# Nanobody mutations against an MmcQ/YjbR family protein

The nanobody covers a mixed surface on its target, an MmcQ/YjbR family DNA-binding protein from Actinomycetota: several strands, a loop rich in aromatic residues, and scattered lysines and arginines. All structures are computer models, and their effects on binding are predicted rather than measured.

Target: MATMTDLDELALALPHATKERDGEGRPAYKVHGKLFCLHRSRRPDAVDPATGERLDDVLMFRVADLDVKELLLSDDRGIYFTTPHFNGYPAVLVRIPELAHLDRGELHDLVAEAWLTRAQKRVAKAWLAENAEG

Starting nanobody: EVQLVESGGGLVQPGGSLTLSCAASGFISDDVQDAWYRQAPGKKRELVAAIFSSGSTYYMDSVKGRFTISRDNAKNSVYLQMNSLRAEDTAVYYCAREDFDNLGRISWGQGTLVTVSS

In silico complex, binder last:
Amino acid sequence: MATMTDLDELALALPHATKERDGEGRPAYKVHGKLFCLHRSRRPDAVDPATGERLDDVLMFRVADLDVKELLLSDDRGIYFTTPHFNGYPAVLVRIPELAHLDRGELHDLVAEAWLTRAQKRVAKAWLAENAEG
Amino acid sequence: EVQLVESGGGLVQPGGSLTLSCAASGFISDDVQDAWYRQAPGKKRELVAAIFSSGSTYYMDSVKGRFTISRDNAKNSVYLQMNSLRAEDTAVYYCAREDFDNLGRISWGQGTLVTVSS
């Protein structure tokens, strides 16, 4: 259903959103120089339990607060996860193949909410006024 | 770039206490995780404790209740209070900062040795 192409399009449609790439080509999405979504490099806290190898397909999305984080983590589809490294940090992790379990509208909401955590209040308010239903 | 300098290591008896300090200088980011790692001879480096810019903390199980990580934003410094030290806590301790706004890059200090021995 949703793909990395969908993520890229949805993220870059947001006001002042920019994309950077690391030395391995992994995208990072920022607003006003502040990160809201990252294709995370290989890290020791995120490993494949079957092989022990560090994962290279992990996306990080900022979330509004730890309550939203807990809500997403409670989703019984198992799409959202975290590691001890992120305890107390308002972000959730998604493996790239799991994007297929989101429709584009769900992915849009995830990306837009991440952007809202970092966007300047004036910019966020203007965007919400045009895109909120109520 | 950020530069990290650790201090406060030394020789201490089992059951004793030490406070490690990590002073950060240079380019400072608002969205970071500061952490203490340790590495004993012949072992892999392991995460001991972490503190985010929000103030939220993490501790490895074996140090929970004995170690406390804290940050002083005015001094741009991170501390690790180590109490009830055990021989297995002997290691070189490293301060690290992950900068989420800089693609999650990690900067490392040079390390400070803690030896717990009678």
């Amino acid at each position: 259903m949703a793909t990395m192409t969908d993520l890229d399009e949805l993220a870059l449609a947001l006001p002042h959103a920019t994309k950077e790439r690391d030395g391995e080509g992994r995208p990072a999405y920022k607003v006003h120089g502040k990160l809201f979504c990252l294709h995370r490099s290989r890290r020791p806290d995120a490993v494949d339990p079957a092989t022990g190898e560090r994962l290279d397909d992990v996306l990080m999305f900022r979330v509004a607060d730890l309550d939203v984080k807990e809500l997403l983590l409670s989703d019984d589809r198992g799409i959202y996860f975290t590691t001890p490294h992120f305890n107390g940090y308002p972000a959730v992790l998604v493996r790239i193949p799991e994007l297929a379990h989101l429709d584009r509208g769900e992915l849009h909401d995830l990306v837009a909410e991440a952007w809202l955590t970092r966007a300047q209040k004036r910019v966020a308010k203007a965007w919400l006024a045009e895109n909120a239903e109520g | 770039e950020v530069q990290l300098v650790e201090s406060g290591g030394g020789l201490v008896q089992p059951g004793g206490s030490l406070t490690l300090s990590c002073a950060a200088s240079g380019f400072i980011s608002d969205d970071v995780q500061d952490a203490w790692y340790r590495q004993a001879p012949g072992k892999k480096r392991e995460l001991v404790a972490a503190i985010f810019s929000s103030g939220s903390t993490y501790y490895m199980d074996s140090v929970k209740g004995r170690f406390t990580i804290s940050r002083d934003n005015a001094k741009n410094s991170v501390y690790l209070q180590m109490n009830s030290l055990r021989a297995e806590d002997t290691a070189v301790y490293y301060c690290a900062r992950e900068d989420f706004d800089n693609l999650g890059r990690i900067s490392w200090g040079q390390g400070t040795l803690v030896t717990v021995s009678s």

Numbering is sequential along each chain. Mutations are always in the binder, and each variant is built on and compared with the incumbent, the best design so far.

## D31->G and G104->V

D31 in CDR1 forms salt bridges with target R62 and R118 and a hydrogen bond with target Y89. In CDR3, the G104 backbone hydrogen-bonds to target R43. With these mutations, predicted association deteriorates sharply. No reliable binding geometry emerges. Lost charge pairing or a crowded CDR3 backbone could be responsible.

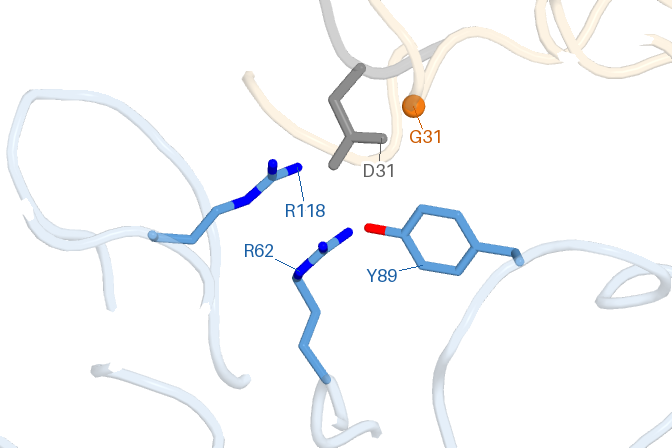
D31->G near target R62, Y89 and R118, with the old side chain gray, the new residue orange and target residues blue. The close-ups each come from a single predicted structure, whose polar contacts are dashed; the text follows the consensus of the predictions, so the two can differ.

## Y58->W and D101->E

Y58 in CDR2 rests on target P84. D101 in CDR3 hydrogen-bonds to target K30 and L35, touches K34 and pairs with R118. The prediction is a regression from the incumbent. The new contacts are uncertain, but glutamate keeps the charge, so added size at either position may be the problem.

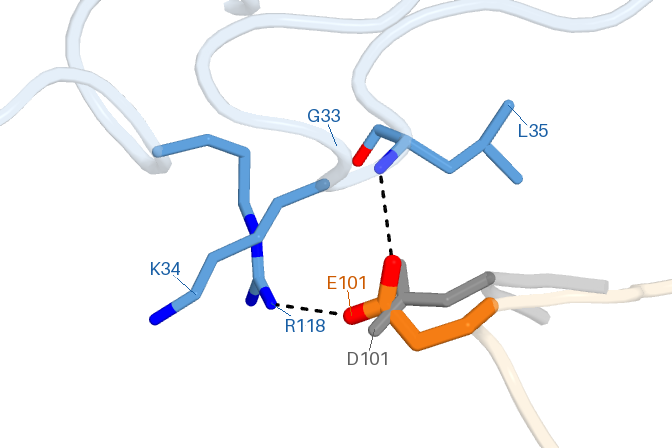
D101->E beside target K34, L35 and R118.

## F100->I and D101->T

F100 in CDR3 nestles against target M60, F86 and Y89, while D101 bonds to target K30, L35 and R118. This variant likely ranks far below the incumbent. Its placement is unresolved; two adjacent beta-branched residues may distort the loop.

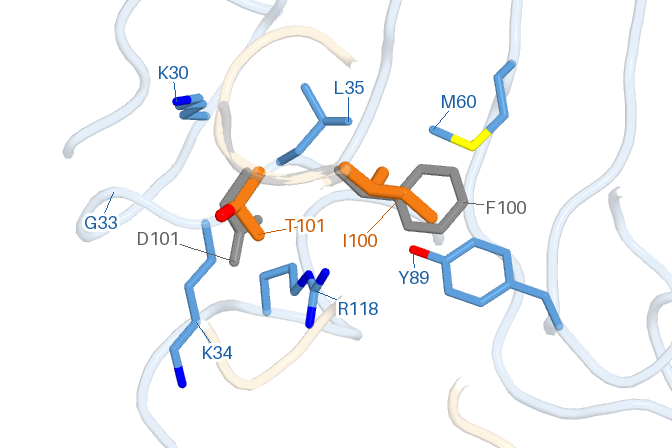
F100->I and D101->T among target K30, L35, M60, Y89 and R118.

## S54->Y and F100->V

S54 in CDR2 grazes target G88, and F100 meets the target's hydrophobic patch of M60, F86 and Y89. The variant is predicted to perform far worse than the incumbent. The model gives no dependable contacts. Valine may be too short to span the patch, and tyrosine may crowd the target loop.

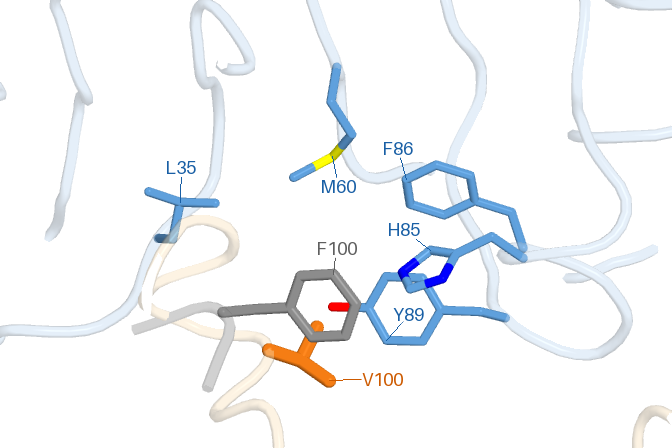
F100->V facing target M60, F86 and Y89.

## D31->F and Q33->T

D31 pairs with target R62 and R118, while Q33, also in CDR1, hydrogen-bonds to the backbone and side chain of target H85. Modelled association weakens greatly. No clear docking results. Phenylalanine cannot form salt bridges, and threonine may not reach the histidine.

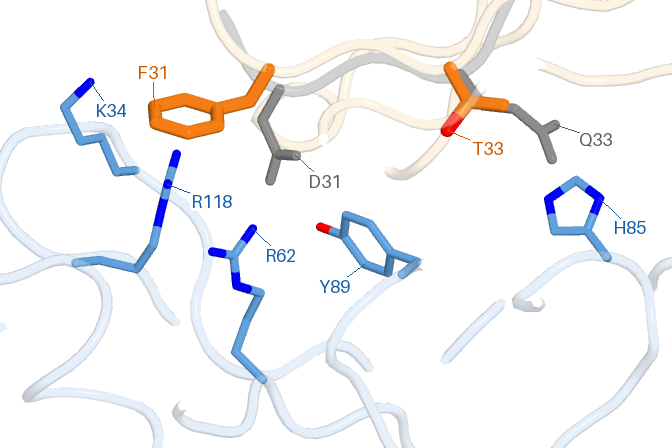
D31->F and Q33->T laid onto the incumbent's pose, near target R62, H85, Y89 and R118.

## F100->L and R105->V

F100 lies on the hydrophobic patch, whereas R105 in CDR3 only brushes target R43. The computed result is a large step back from the incumbent. The interface is poorly defined. Leucine may lack the flat face that suits the target's aromatic rings, though R105->V could also contribute.

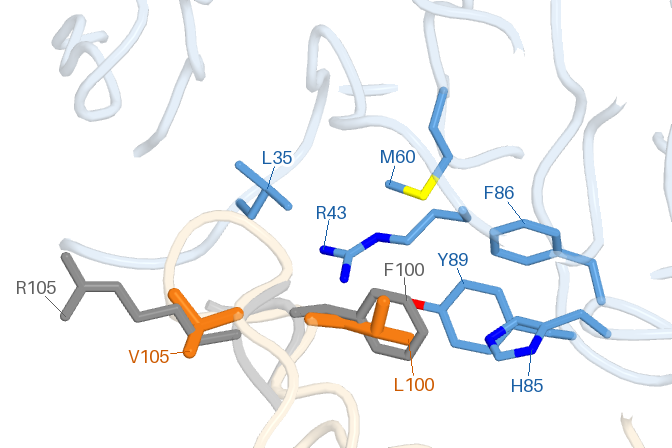
F100->L and R105->V with target R43, M60, F86 and Y89.

## D101->P and R105->P

D101 hydrogen-bonds through its backbone to target K30, and R105 lightly touches target R43. The binder is expected to rank far below the incumbent. It finds no convincing position. Proline restricts the backbone and removes its amide hydrogen, so two could reshape CDR3.

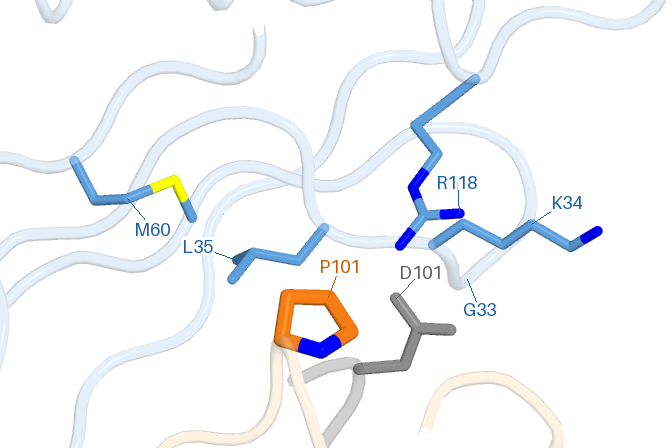
D101->P near target K34, L35, M60 and R118.

## D31->P and F52->Y

D31 engages target R62, Y89 and R118, and F52 in CDR2 leans on target F86 and Y89. In the prediction, this variant performs much worse than the incumbent. Contacts cannot be assigned with confidence. Losing the carboxylate is a plausible cause, as is adding a hydroxyl to a nonpolar contact.

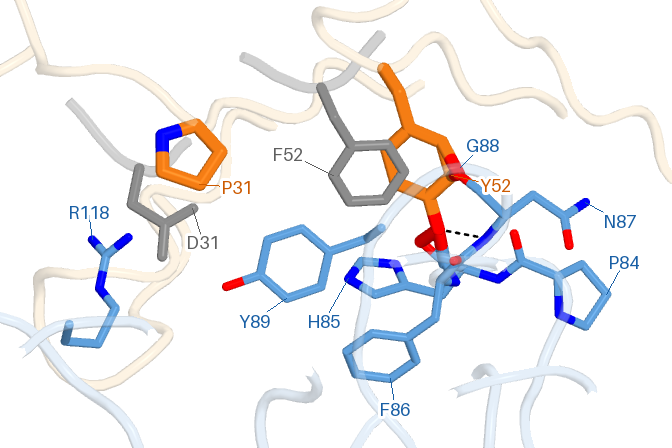
D31->P and F52->Y beside target F86, Y89 and R118.

## Q33->L and D101->Y

Q33 hydrogen-bonds to target H85, and D101 to target K30 and L35. With these mutations, computed association deteriorates. The bound arrangement is uncertain. Leucine has no polar group for the histidine, and tyrosine may be too bulky beside the target strand.

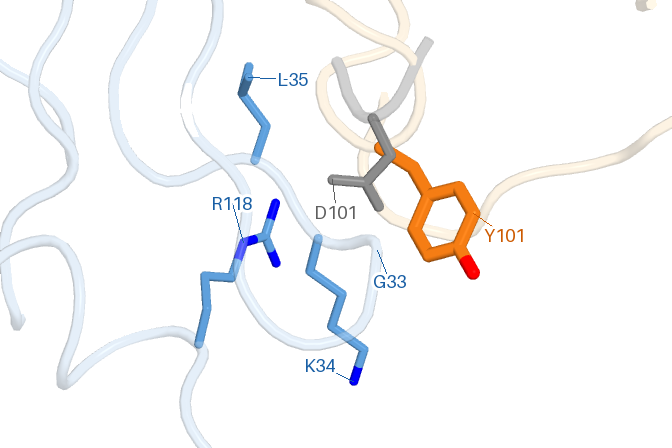
D101->Y next to target K34, L35 and R118.

## F100->T and L103->V

F100 covers the hydrophobic patch, and L103, further along CDR3, touches target D22. The prediction is a major regression from the incumbent. No trustworthy complex emerges. Small, polar threonine probably covers the patch poorly, while valine's share of the effect is unknown.

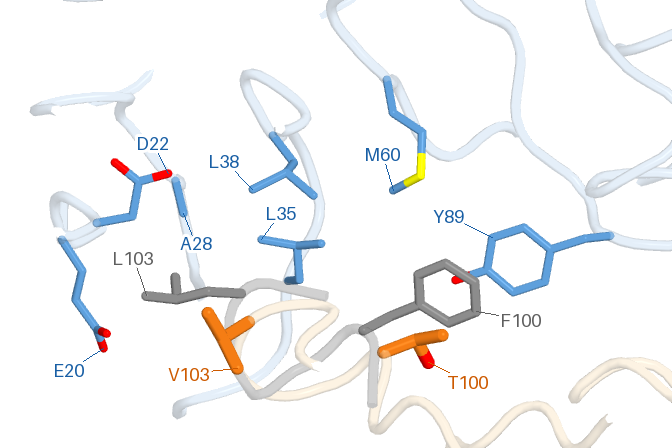
F100->T and L103->V laid onto the incumbent's pose, near target D22, M60 and Y89.

## Y58->L and F100->P

Y58 contacts target P84, and F100 contacts target M60, F86 and Y89. The variant likely falls far below the incumbent. Its orientation is unsettled. Both rings are gone, and proline may also bend CDR3 away from the patch.

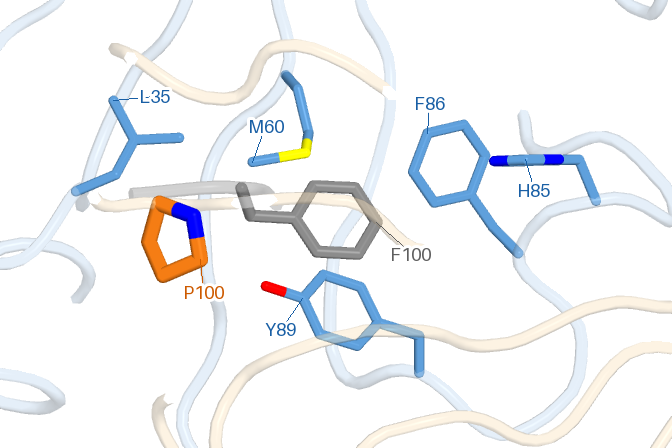
F100->P laid onto the incumbent's pose, by target M60, F86 and Y89.

## Y58->F and F100->Y

Y58, on target P84, gives up a hydroxyl, while F100, on the hydrophobic patch, gains one. The variant is expected to perform worse than the incumbent. F58 still touches target P84, and Y100 keeps target F86 and Y89 but loses M60. This suggests that the patch suits a wholly nonpolar ring, although neither mutation is tested alone.

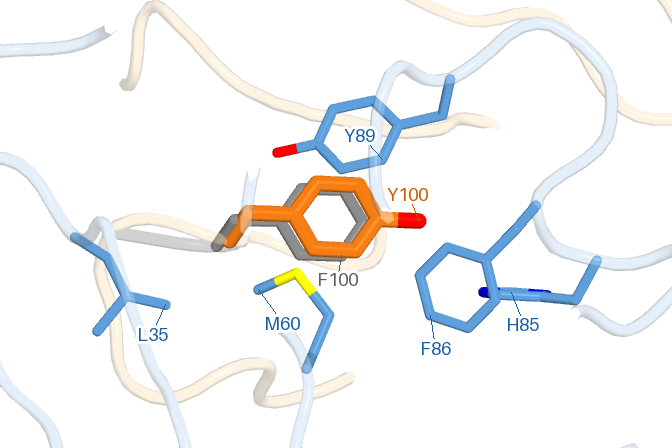
F100->Y with target M60, F86 and Y89.

## F52->L and E98->D

F52 sits against target F86 and Y89. E98 in CDR3 forms a salt bridge with target R43 and a hydrogen bond with target H85. Predicted association weakens, leaving the starting design as the incumbent. The new contacts are unclear, but either smaller side chain may fall short of its partners.

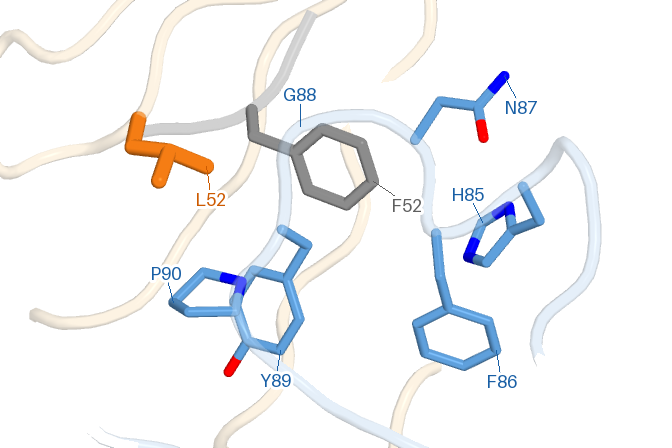
F52->L beside target F86, G88 and Y89.

## Q33->R and S56->G

Q33 hydrogen-bonds to target H85, and S56 in CDR2 rests against target G88. The computed result is a large improvement on the incumbent, and both mutations are carried forward. R33 keeps the hydrogen bonds to the histidine's backbone and side chain and also lies against it, while G56 only skims target G88. Arginine's longer side chain may add useful contact, and glycine may let CDR2 settle more easily. Their contributions cannot be separated.

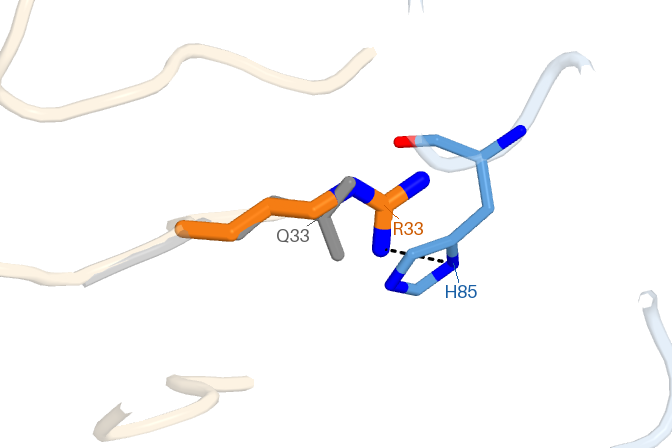
Q33->R beside target H85.

## D30->E and F52->L

In the new incumbent, D30 in CDR1 pairs with target R118, and F52 contacts target F86, G88 and Y89. The variant likely ranks far below the incumbent and is dropped. E30 pairs with target K34 instead, and L52 loses target F86. Elsewhere, binder F100 loses target M60, and binder I106 loses target R43. Both variants containing L52 fare poorly, suggesting that the phenyl ring helps seat the binder.

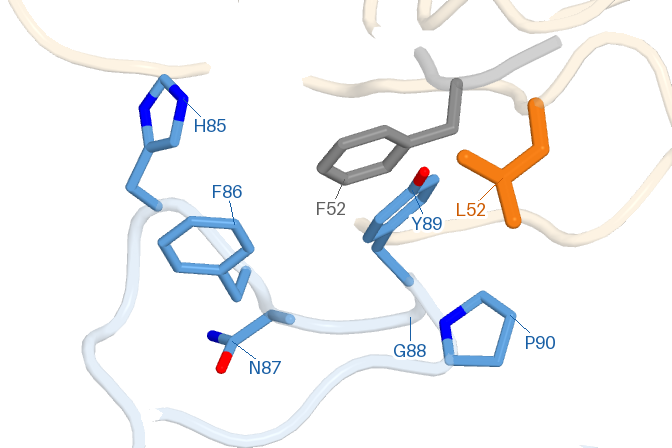
F52->L near target F86, G88 and Y89.

## Y58->D and D101->N

Y58 has no consistent target contact in the incumbent. D101 hydrogen-bonds to target K30 and L35, touches K34 and pairs with R118. The variant is predicted to perform better than the incumbent, and both mutations are kept. D58 now touches target N87. N101 retains the hydrogen bonds but loses the K34 contact and the salt bridge, and binder D31 stops packing against target R118 while still pairing with it. Size and hydrogen bonding therefore seem to matter more than charge at position 101, although the gain could come from either mutation.

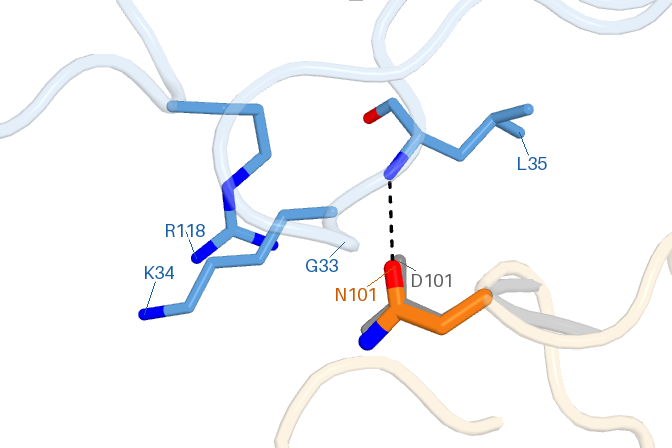
D101->N alongside target K34, L35 and R118.

## The design with Q33->R, S56->G, Y58->D and D101->N

The best design overall carries these four mutations. It is predicted to bind far better than the starting nanobody, with a confidently modelled interface.

Final nanobody: EVQLVESGGGLVQPGGSLTLSCAASGFISDDVRDAWYRQAPGKKRELVAAIFSSGGTDYMDSVKGRFTISRDNAKNSVYLQMNSLRAEDTAVYYCAREDFNNLGRISWGQGTLVTVSS

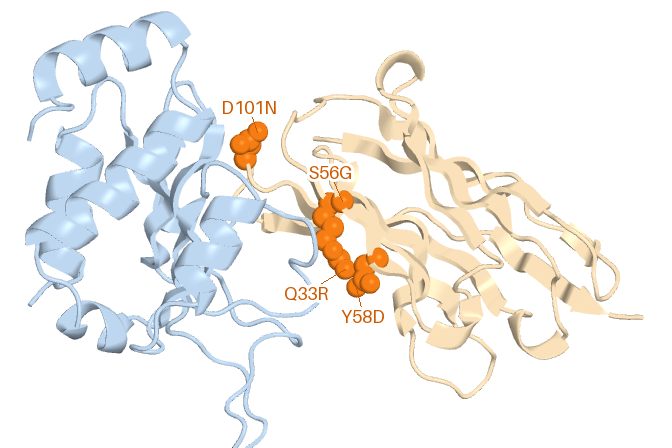
The final complex, with the target pale blue, the binder pale orange and the side chains that differ from the start as orange spheres.

## What this target wants from a binder

The predictions favor an aromatic core with polar contacts around it. Binder F52 and F100 cover target F86 and Y89, with F100 also reaching M60. Acidic binder residues meet the target's basic ones: D30 pairs with target K34 and R118, D31 with target R62 and R118, and E98 with target R43.

They also favor a long hydrogen-bond donor, arginine, at binder position 33 against target H85, and a compact polar residue such as asparagine at 101 beside the backbone of target L35. Glycine at 56 and aspartate at 58 accompany these gains.

Every variant changes two residues, so lessons about single positions remain inferences. Within that limit, the predictions argue against replacing either phenylalanine, removing the acid at 31, putting threonine or leucine at 33, or placing a larger residue, threonine or proline at 101.